A helical minibinder against a DUF503 domain-containing protein

An exposed β-sheet poses an awkward chemical problem for a binder. Its backbone groups are largely paired with one another, so a partner must recognize a shallow surface of side chains, covering the hydrocarbon while accommodating the polar groups scattered among it. The site on this target, a DUF503 domain-containing protein from Planctomycetota, was of that kind: strands rich in valine, isoleucine and leucine, bordered by loops and a helix bearing a histidine. All structures and binding outcomes described here were computed, and none was measured.

Target sequence: MVIGVLQVELVVDGSTSLKDKRRVVKSLKDRLHREHQVSVAEVGMQDSMTTAVLGIVMAASDVKYAQGAMDKLVDKIMAGRGYYVQDHNLELLTGQ

Starting binder sequence: MEWIIRTLKYVLEALEPTIKALEKMLEEGEEMSEEEEEEIYDELVRDEHLYVITREFLEELESQ

Predicted starting complex, target first:
């Protein structure tokens, strides 16, 4: 078993309230969950009106597949509109 | 490693209410088509699997 762990720091374009940020973040979270079979949570910067840190987890049985799927996930997030990615970290964990 | 453990914990906390909501929808599935029920069931199975695996990795990391 392999687990992919991704942390993404997003800055939401033109956000003037926590509500504005949360709307953009929720939309992204729902799309990622549905389209990429991952679980997504906000893991930091919850009080910021503009910045969000998302944590994303994926389980797979094959390392090469997991790496490819996580790379595609990062590309999808980087291509999104309404925010920009300030930083990201990606790790693959194996059971041994 | 701190950011990995933090991420796993937050993801588990997010999955719990999601799984419960999906279970409730299936139990109370009053006005859903067969297609909608199937989609919800498939999502529940995926989220339950992800929860179990994520919890196992977190427990392993924290046992070190």
């Amino acid at each position: 078993m392999v687990i992919g762990v991704l942390q993404v720091e997003l800055v939401v374009d033109g956000s003037t309230s926590l509500k504005d940020k949360r709307r953009v973040v929720k939309s992204l979270k729902d799309r990622l969950h549905r389209e990429h079979q991952v679980s997504v949570a906000e893991v930091g910067m919850q009080d910021s009106m503009t910045t969000a840190v998302l944590g994303i987890v994926m389980a797979a049985s094959d390392v090469k597949y997991a790496q490819g799927a996580m790379d595609k996930l990062v590309d999808k997030i980087m291509a999104g509109r309404g925010y920009y990615v300030q930083d990201h970290n990606l790790e693959l964990l194996t059971g041994q | 490693m701190e950011w990995i453990i933090r991420t796993l914990k937050y993801v588990l906390e997010a999955l719990e209410p999601t799984i419960k909501a999906l279970e409730k929808m299936l139990e109370e599935g009053e006005e859903m088509s067969e297609e909608e029920e199937e989609e919800i069931y498939d999502e529940l199975v995926r989220d339950e699997h992800l929860y179990v695996i994520t919890r196992e990795f977190l427990e392993e990391l924290e046992s070190q």

The 64-residue binder laid two helices across the site. From the first, W3, I4 and T7 gathered around target V5. From the second, L50 lay over target S39 and A59, and F57 met both ends of the target chain. Each trial altered the parent sequence, meaning the best design up to that point.

Trial 1, R6->N + E28->H + R46->F, ranked better than the starting design. In the first helix, N6 kept the hydrogen bond that arginine had made to the backbone of target V43, while loop position 28 had no steady contact in either form. In the second helix, F46 took over the packing against target Q37, and the hydrogen bond to target H33 passed from binder D47 to E43. Binder L8 also gained contact with target V5. No single substitution could be credited, and all three entered the parent sequence.

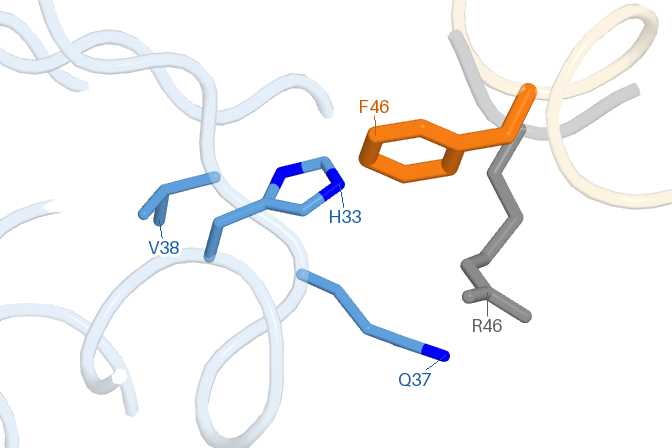
R46->F beside target H33, Q37 and V38, with the old side chain in gray, the new in orange and target residues in blue. These views use one predicted model apiece and draw its polar contacts as dashes; the text counts only contacts that most of the models share.

Trial 2, A14->P + F46->Y + L50->F, was expected to be a far weaker binder. Y46 added a hydrogen bond to the backbone of target Q37 and F50 reached target V57, but the first helix lost the contacts of L8 with target V5 and L15 with target S39. Proline, which lacks a backbone NH, may have disturbed that helix, although the larger ring at 50 could also have displaced it.

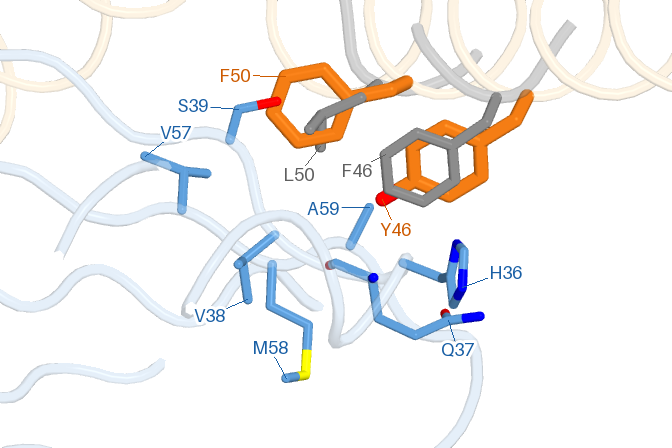
L50->F and F46->Y near target Q37, S39, V57 and A59.

Trial 3, T18->A, left the ranking essentially unchanged. Neither side chain at this first-helix position touched the target steadily, which suggested that the hydroxyl was dispensable. The parent sequence kept threonine.

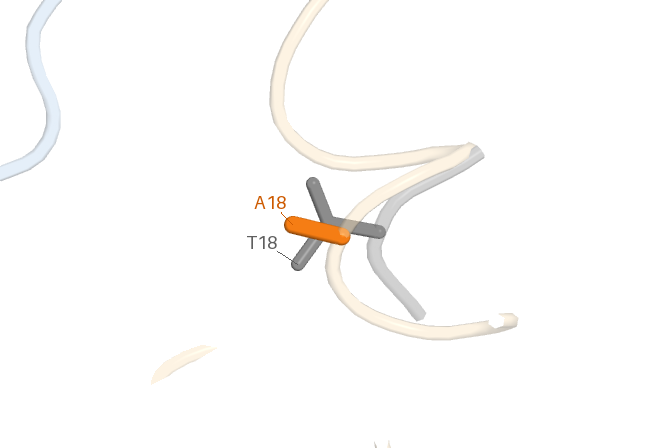
T18->A, with no target residue near enough to be drawn.

Trial 4, Y10->G, was expected to be a stronger binder. Tyrosine had rested on target V43, whereas glycine only grazed target A41 and V43. Elsewhere, binder T7 gained a hydrogen bond to target Q7, and F46 gained packing on target V38. Glycine usually costs a helix some stability, so a plausible reading was that removing the ring let the binder seat more favorably. G10 was carried forward.

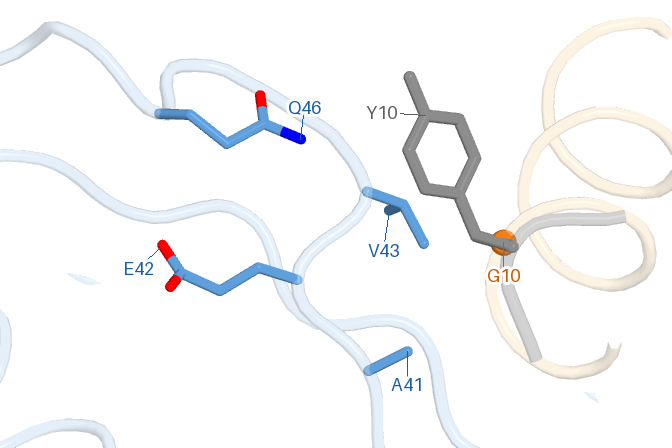
Y10->G beside target A41, E42 and V43.

Trial 5, V11->W + F46->S + E60->T, ranked far worse. Valine had rested on target V57; tryptophan spread across to target V5, Q7 and V43, and the pose shifted. Binder W3 lost its packing on target V5, Q7 and L90, and binder E43 came near the like charge of target E42. Serine gave up the ring's packing on target H33, Q37 and V38, while T60 lost a faint contact with target Q96. The new tryptophan's contacts thus came with losses across the interface.

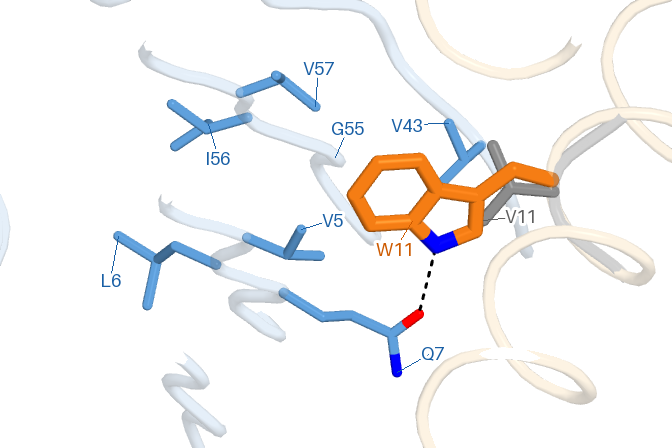
V11->W near target V5, Q7, V43 and V57, with the parent binder superposed on the new pose.

Trial 6, L8->V + L50->W + I53->F, was predicted to bind far more weakly, and no reliable pose emerged. In the parent sequence, L8 had covered target I3 and V5, L50 target S39 and A59, and I53 target M1 and A59. Shortening the first while enlarging the other two kept them hydrophobic but probably spoiled their fit to the sheet.

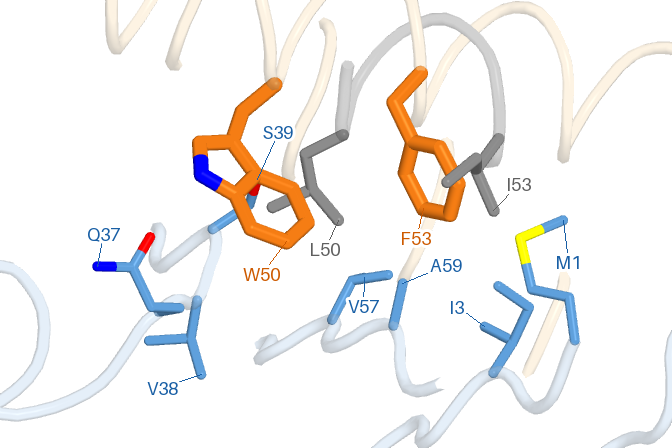
L50->W and I53->F near target M1, S39, V57 and A59.

Trial 7, W3->H + L50->N + I53->L, ranked far worse, with no dependable placement of the binder. W3 had spanned neighboring strands, from target V5 and Q7 to N89 and E91, a breadth that histidine could hardly match. Asparagine also put a polar amide where leucine had covered target A59. Either loss, or the altered branching at 53, could have been responsible.

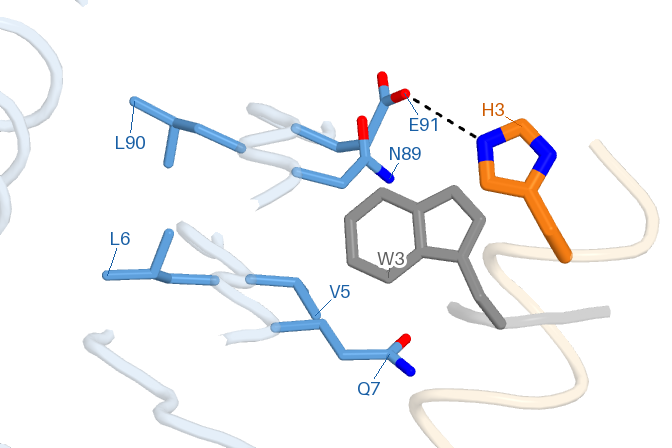
W3->H beside target V5, Q7, N89 and E91.

Trial 8, T7->I + L8->G + E60->A, was expected to be a much weaker binder, and its position on the target was uncertain. Isoleucine added bulk where threonine had fitted against target V5 and G55 and hydrogen-bonded to target Q7. Glycine removed the side chain covering target I3 and V5. These first-helix changes seemed likelier causes than the loss of E60, which had only brushed target Q96.

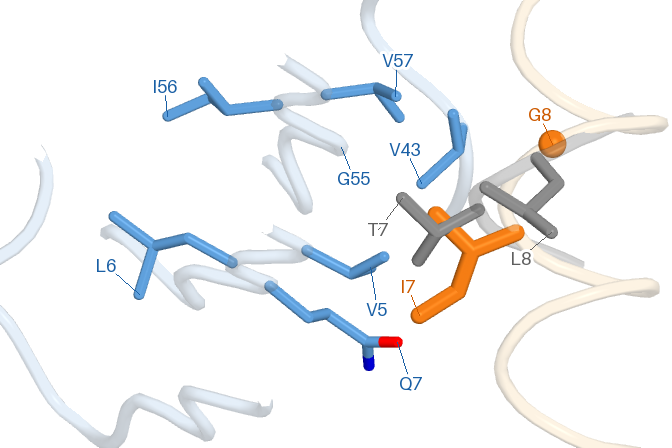
T7->I and L8->G near target V5, Q7, G55 and V57.

Trial 9, L8->A + L15->V + E43->T, ranked far worse and gave no trustworthy pose. Alanine offered little of leucine's reach toward target I3 and V5, and threonine was probably too short to keep the hydrogen bond to target H33. L15 had only skimmed target S39. Every shortening of L8 had accompanied a large decline, though always alongside other substitutions.

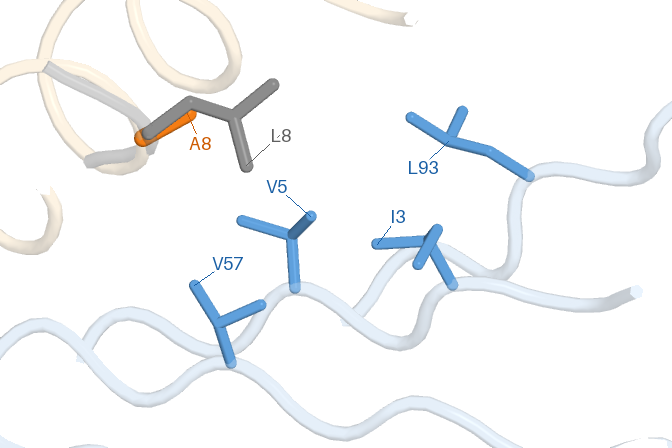
L8->A near target I3, V5, V57 and L93.

Trial 10, E43->R + F46->Y + E56->D, ranked worse. R43 kept a hydrogen bond to target H33 and added one to the backbone of target V38, while Y46 bonded to the backbone at target Q37 and A59. Position 56 made no steady contact. However, the ring at 46 no longer packed on target H33 or V38, and binder L8, L50 and I53 lost contact with target I3, S39 and A59, respectively. The added hydrogen bonds apparently did not repay the rearranged packing.

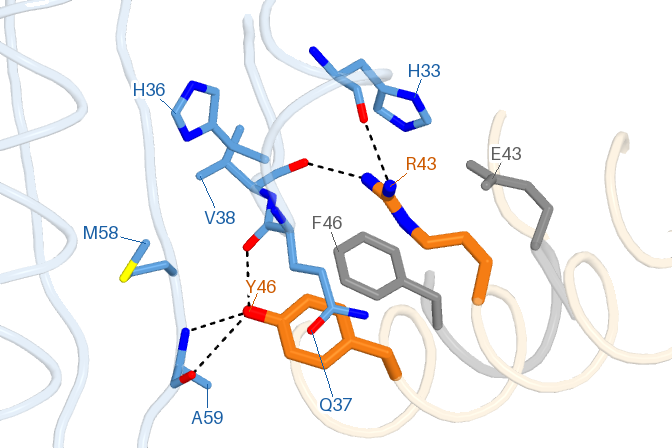
F46->Y and E43->R near target H33, Q37, V38 and A59.

Trial 11, T7->V + E56->S + E60->A, was expected to be a stronger binder. Valine, nearly the same shape as threonine, kept the contacts with target V5 and G55 and packed on target Q7 in place of the hydrogen bond. A methyl group may have suited this largely nonpolar patch better than a hydroxyl. S56 and A60 only brushed target Q96, but removing two negative charges near the target's C-terminus could also have helped. All three substitutions joined the parent sequence.

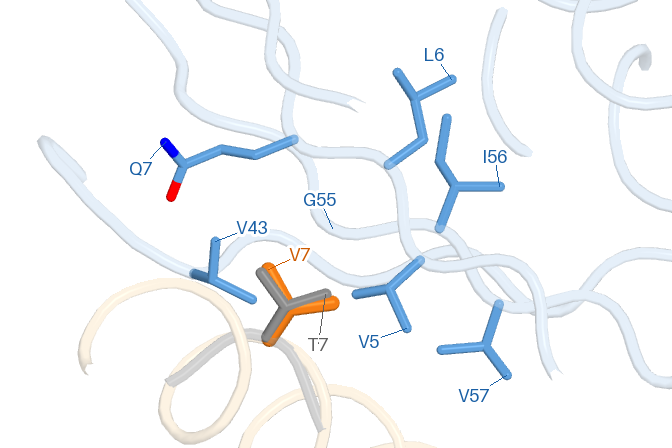
T7->V near target V5, Q7 and G55.

Trial 12, V7->L + V11->M + F46->Y, ranked far worse, and the binder could not be placed with confidence. The two valines had sat over target V5, G55 and V57, where longer side chains may have held the first helix off the sheet. Tyrosine at 46, present in earlier declines, remained another possible cause.

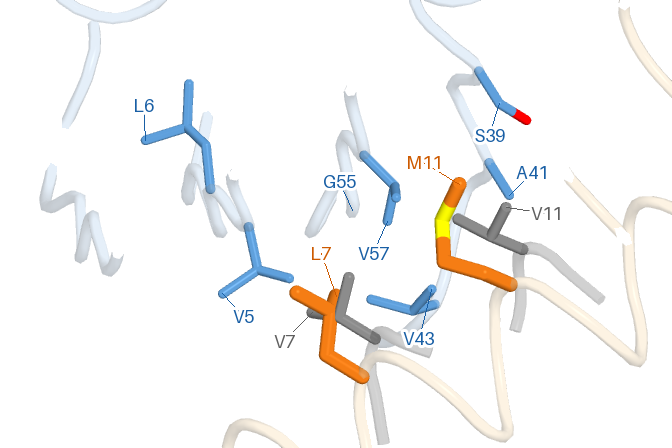
V7->L and V11->M near target V5, G55 and V57.

Trial 13, F57->L, was expected to be a far weaker binder. Near the end of the second helix, phenylalanine had bridged target M1, V2 and I3 on one side and L93, T94 and Q96 on the other. Leucine reached only I3 and L93. Farther away, binder L8 lost target V5, and F46 lost target H33 and V38. This lone substitution suggested that the broad ring steadied the whole interface in a way that a smaller hydrophobic group could not.

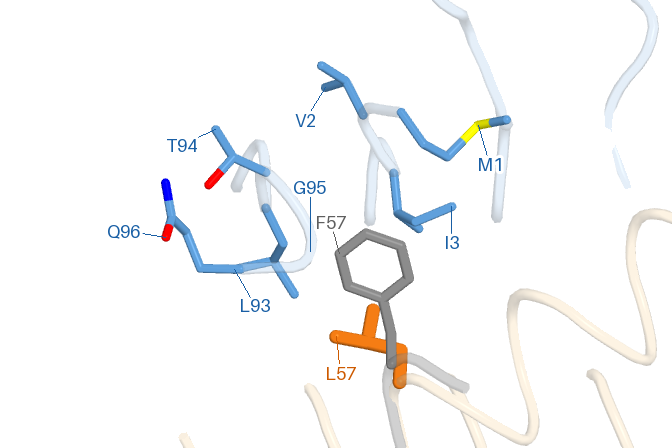
F57->L beside target M1, I3, L93 and Q96.

Trial 14, F46->Y + L50->A + F57->R, ranked far worse. Like leucine, R57 packed only on target I3 and L93, although it added a hydrogen bond to the L93 backbone. A50 lost target A59 and scarcely reached S39, and Y46 again bonded to the backbone of target Q37. As in trial 10, polar contacts appeared to be a poor exchange for packing.

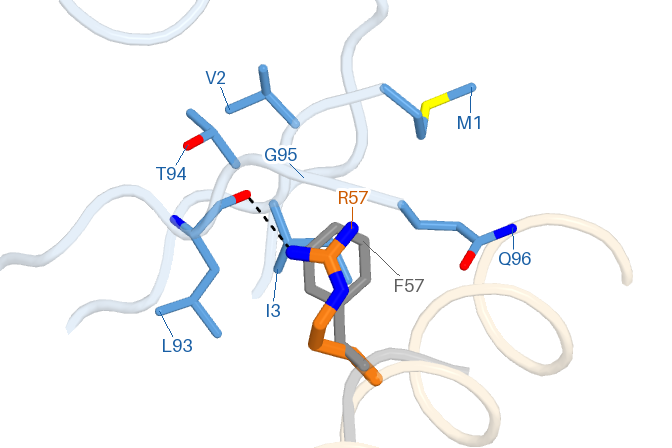
F57->R beside target M1, I3, L93 and T94.

Trial 15, I4->N + F46->L + D47->S, was predicted to be a far weaker binder and yielded no credible pose. I4 had packed on target V5, E91 and L93, a patch where burying an amide would probably be costly. Leucine also removed the ring lying against target H33, Q37 and V38, whereas D47 had made only marginal contact with H33.

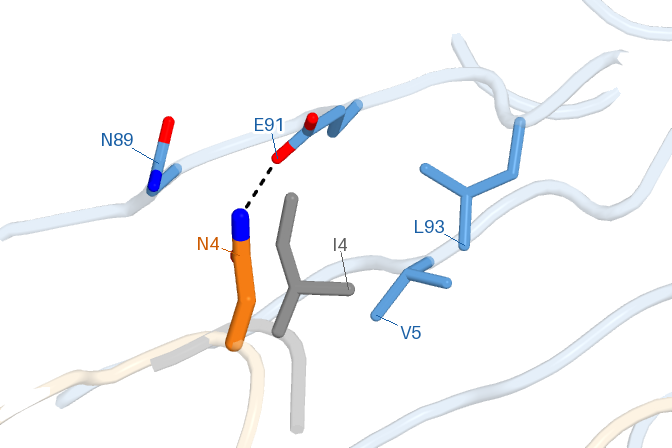
I4->N near target V5, E91 and L93.

Trial 16, I4->L + G10->M + F46->M, ranked far worse, with the binding geometry left unresolved. Leucine preserved hydrophobicity over target V5 and L93 but changed the branching. Methionines restored bulk beside target V43, where trial 4 had favored its removal, and replaced the ring beside target H33. Their separate effects could not be distinguished.

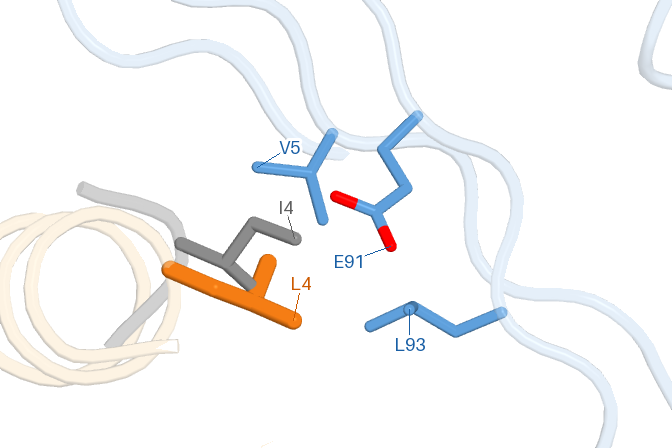
I4->L near target V5, E91 and L93.

Trial 17, V52->P, was expected to be a much weaker binder. Neither residue touched the target steadily, yet binder E43 lost its hydrogen bond to target H33, while L50 gained contact with target V38. These small changes hardly explained the size of the decline. Proline probably disrupted the second helix, which presented F46, L50, I53 and F57.

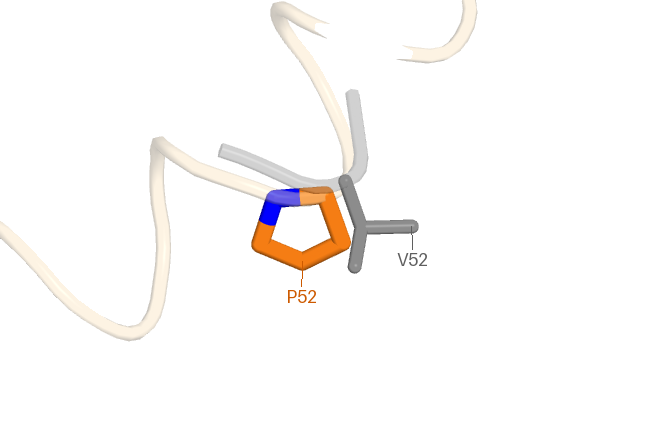
V52->P, with no target residue within drawing range.

The best design was the one from trial 11, which ranked far better than the start and had a confidently predicted interface. It carried R6->N + T7->V + Y10->G + E28->H + R46->F + E56->S + E60->A.

Final binder sequence: MEWIINVLKGVLEALEPTIKALEKMLEHGEEMSEEEEEEIYDELVFDEHLYVITRSFLEALESQ

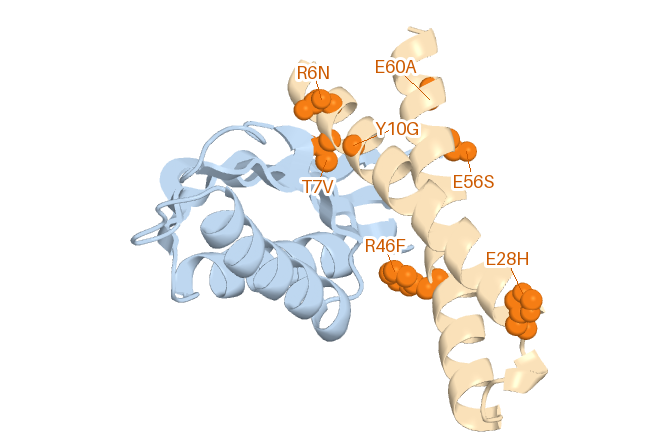
The final complex, with the target in pale blue, the binder in pale orange and side chains that differ from the start as orange spheres.

The predictions favored close, mostly nonpolar coverage of the sheet by two unbroken helices. On the first helix, this meant a broad W3 across the target strands bearing V5 and E91, aliphatic I4 and L8 over target I3, V5 and L93, compact valines at 7 and 11, and no bulk at 10. On the second, it meant F46 against target H33, Q37 and V38, medium-sized L50 and I53 around target A59, and an aromatic F57 across the target's termini. Binder N6 and E43 supplied peripheral hydrogen bonds to the backbone of target V43 and to target H33.

The predictions disfavored proline within the helices, shortening L8, enlarging the residue at 11, resizing L50, and trading packing for hydrogen bonds, as with tyrosine at 46. The preferences for glycine over tyrosine at 10, phenylalanine over leucine at 57 and valine over proline at 52 rested on single substitutions; the others were inferred from contacts and combined changes and were less certain.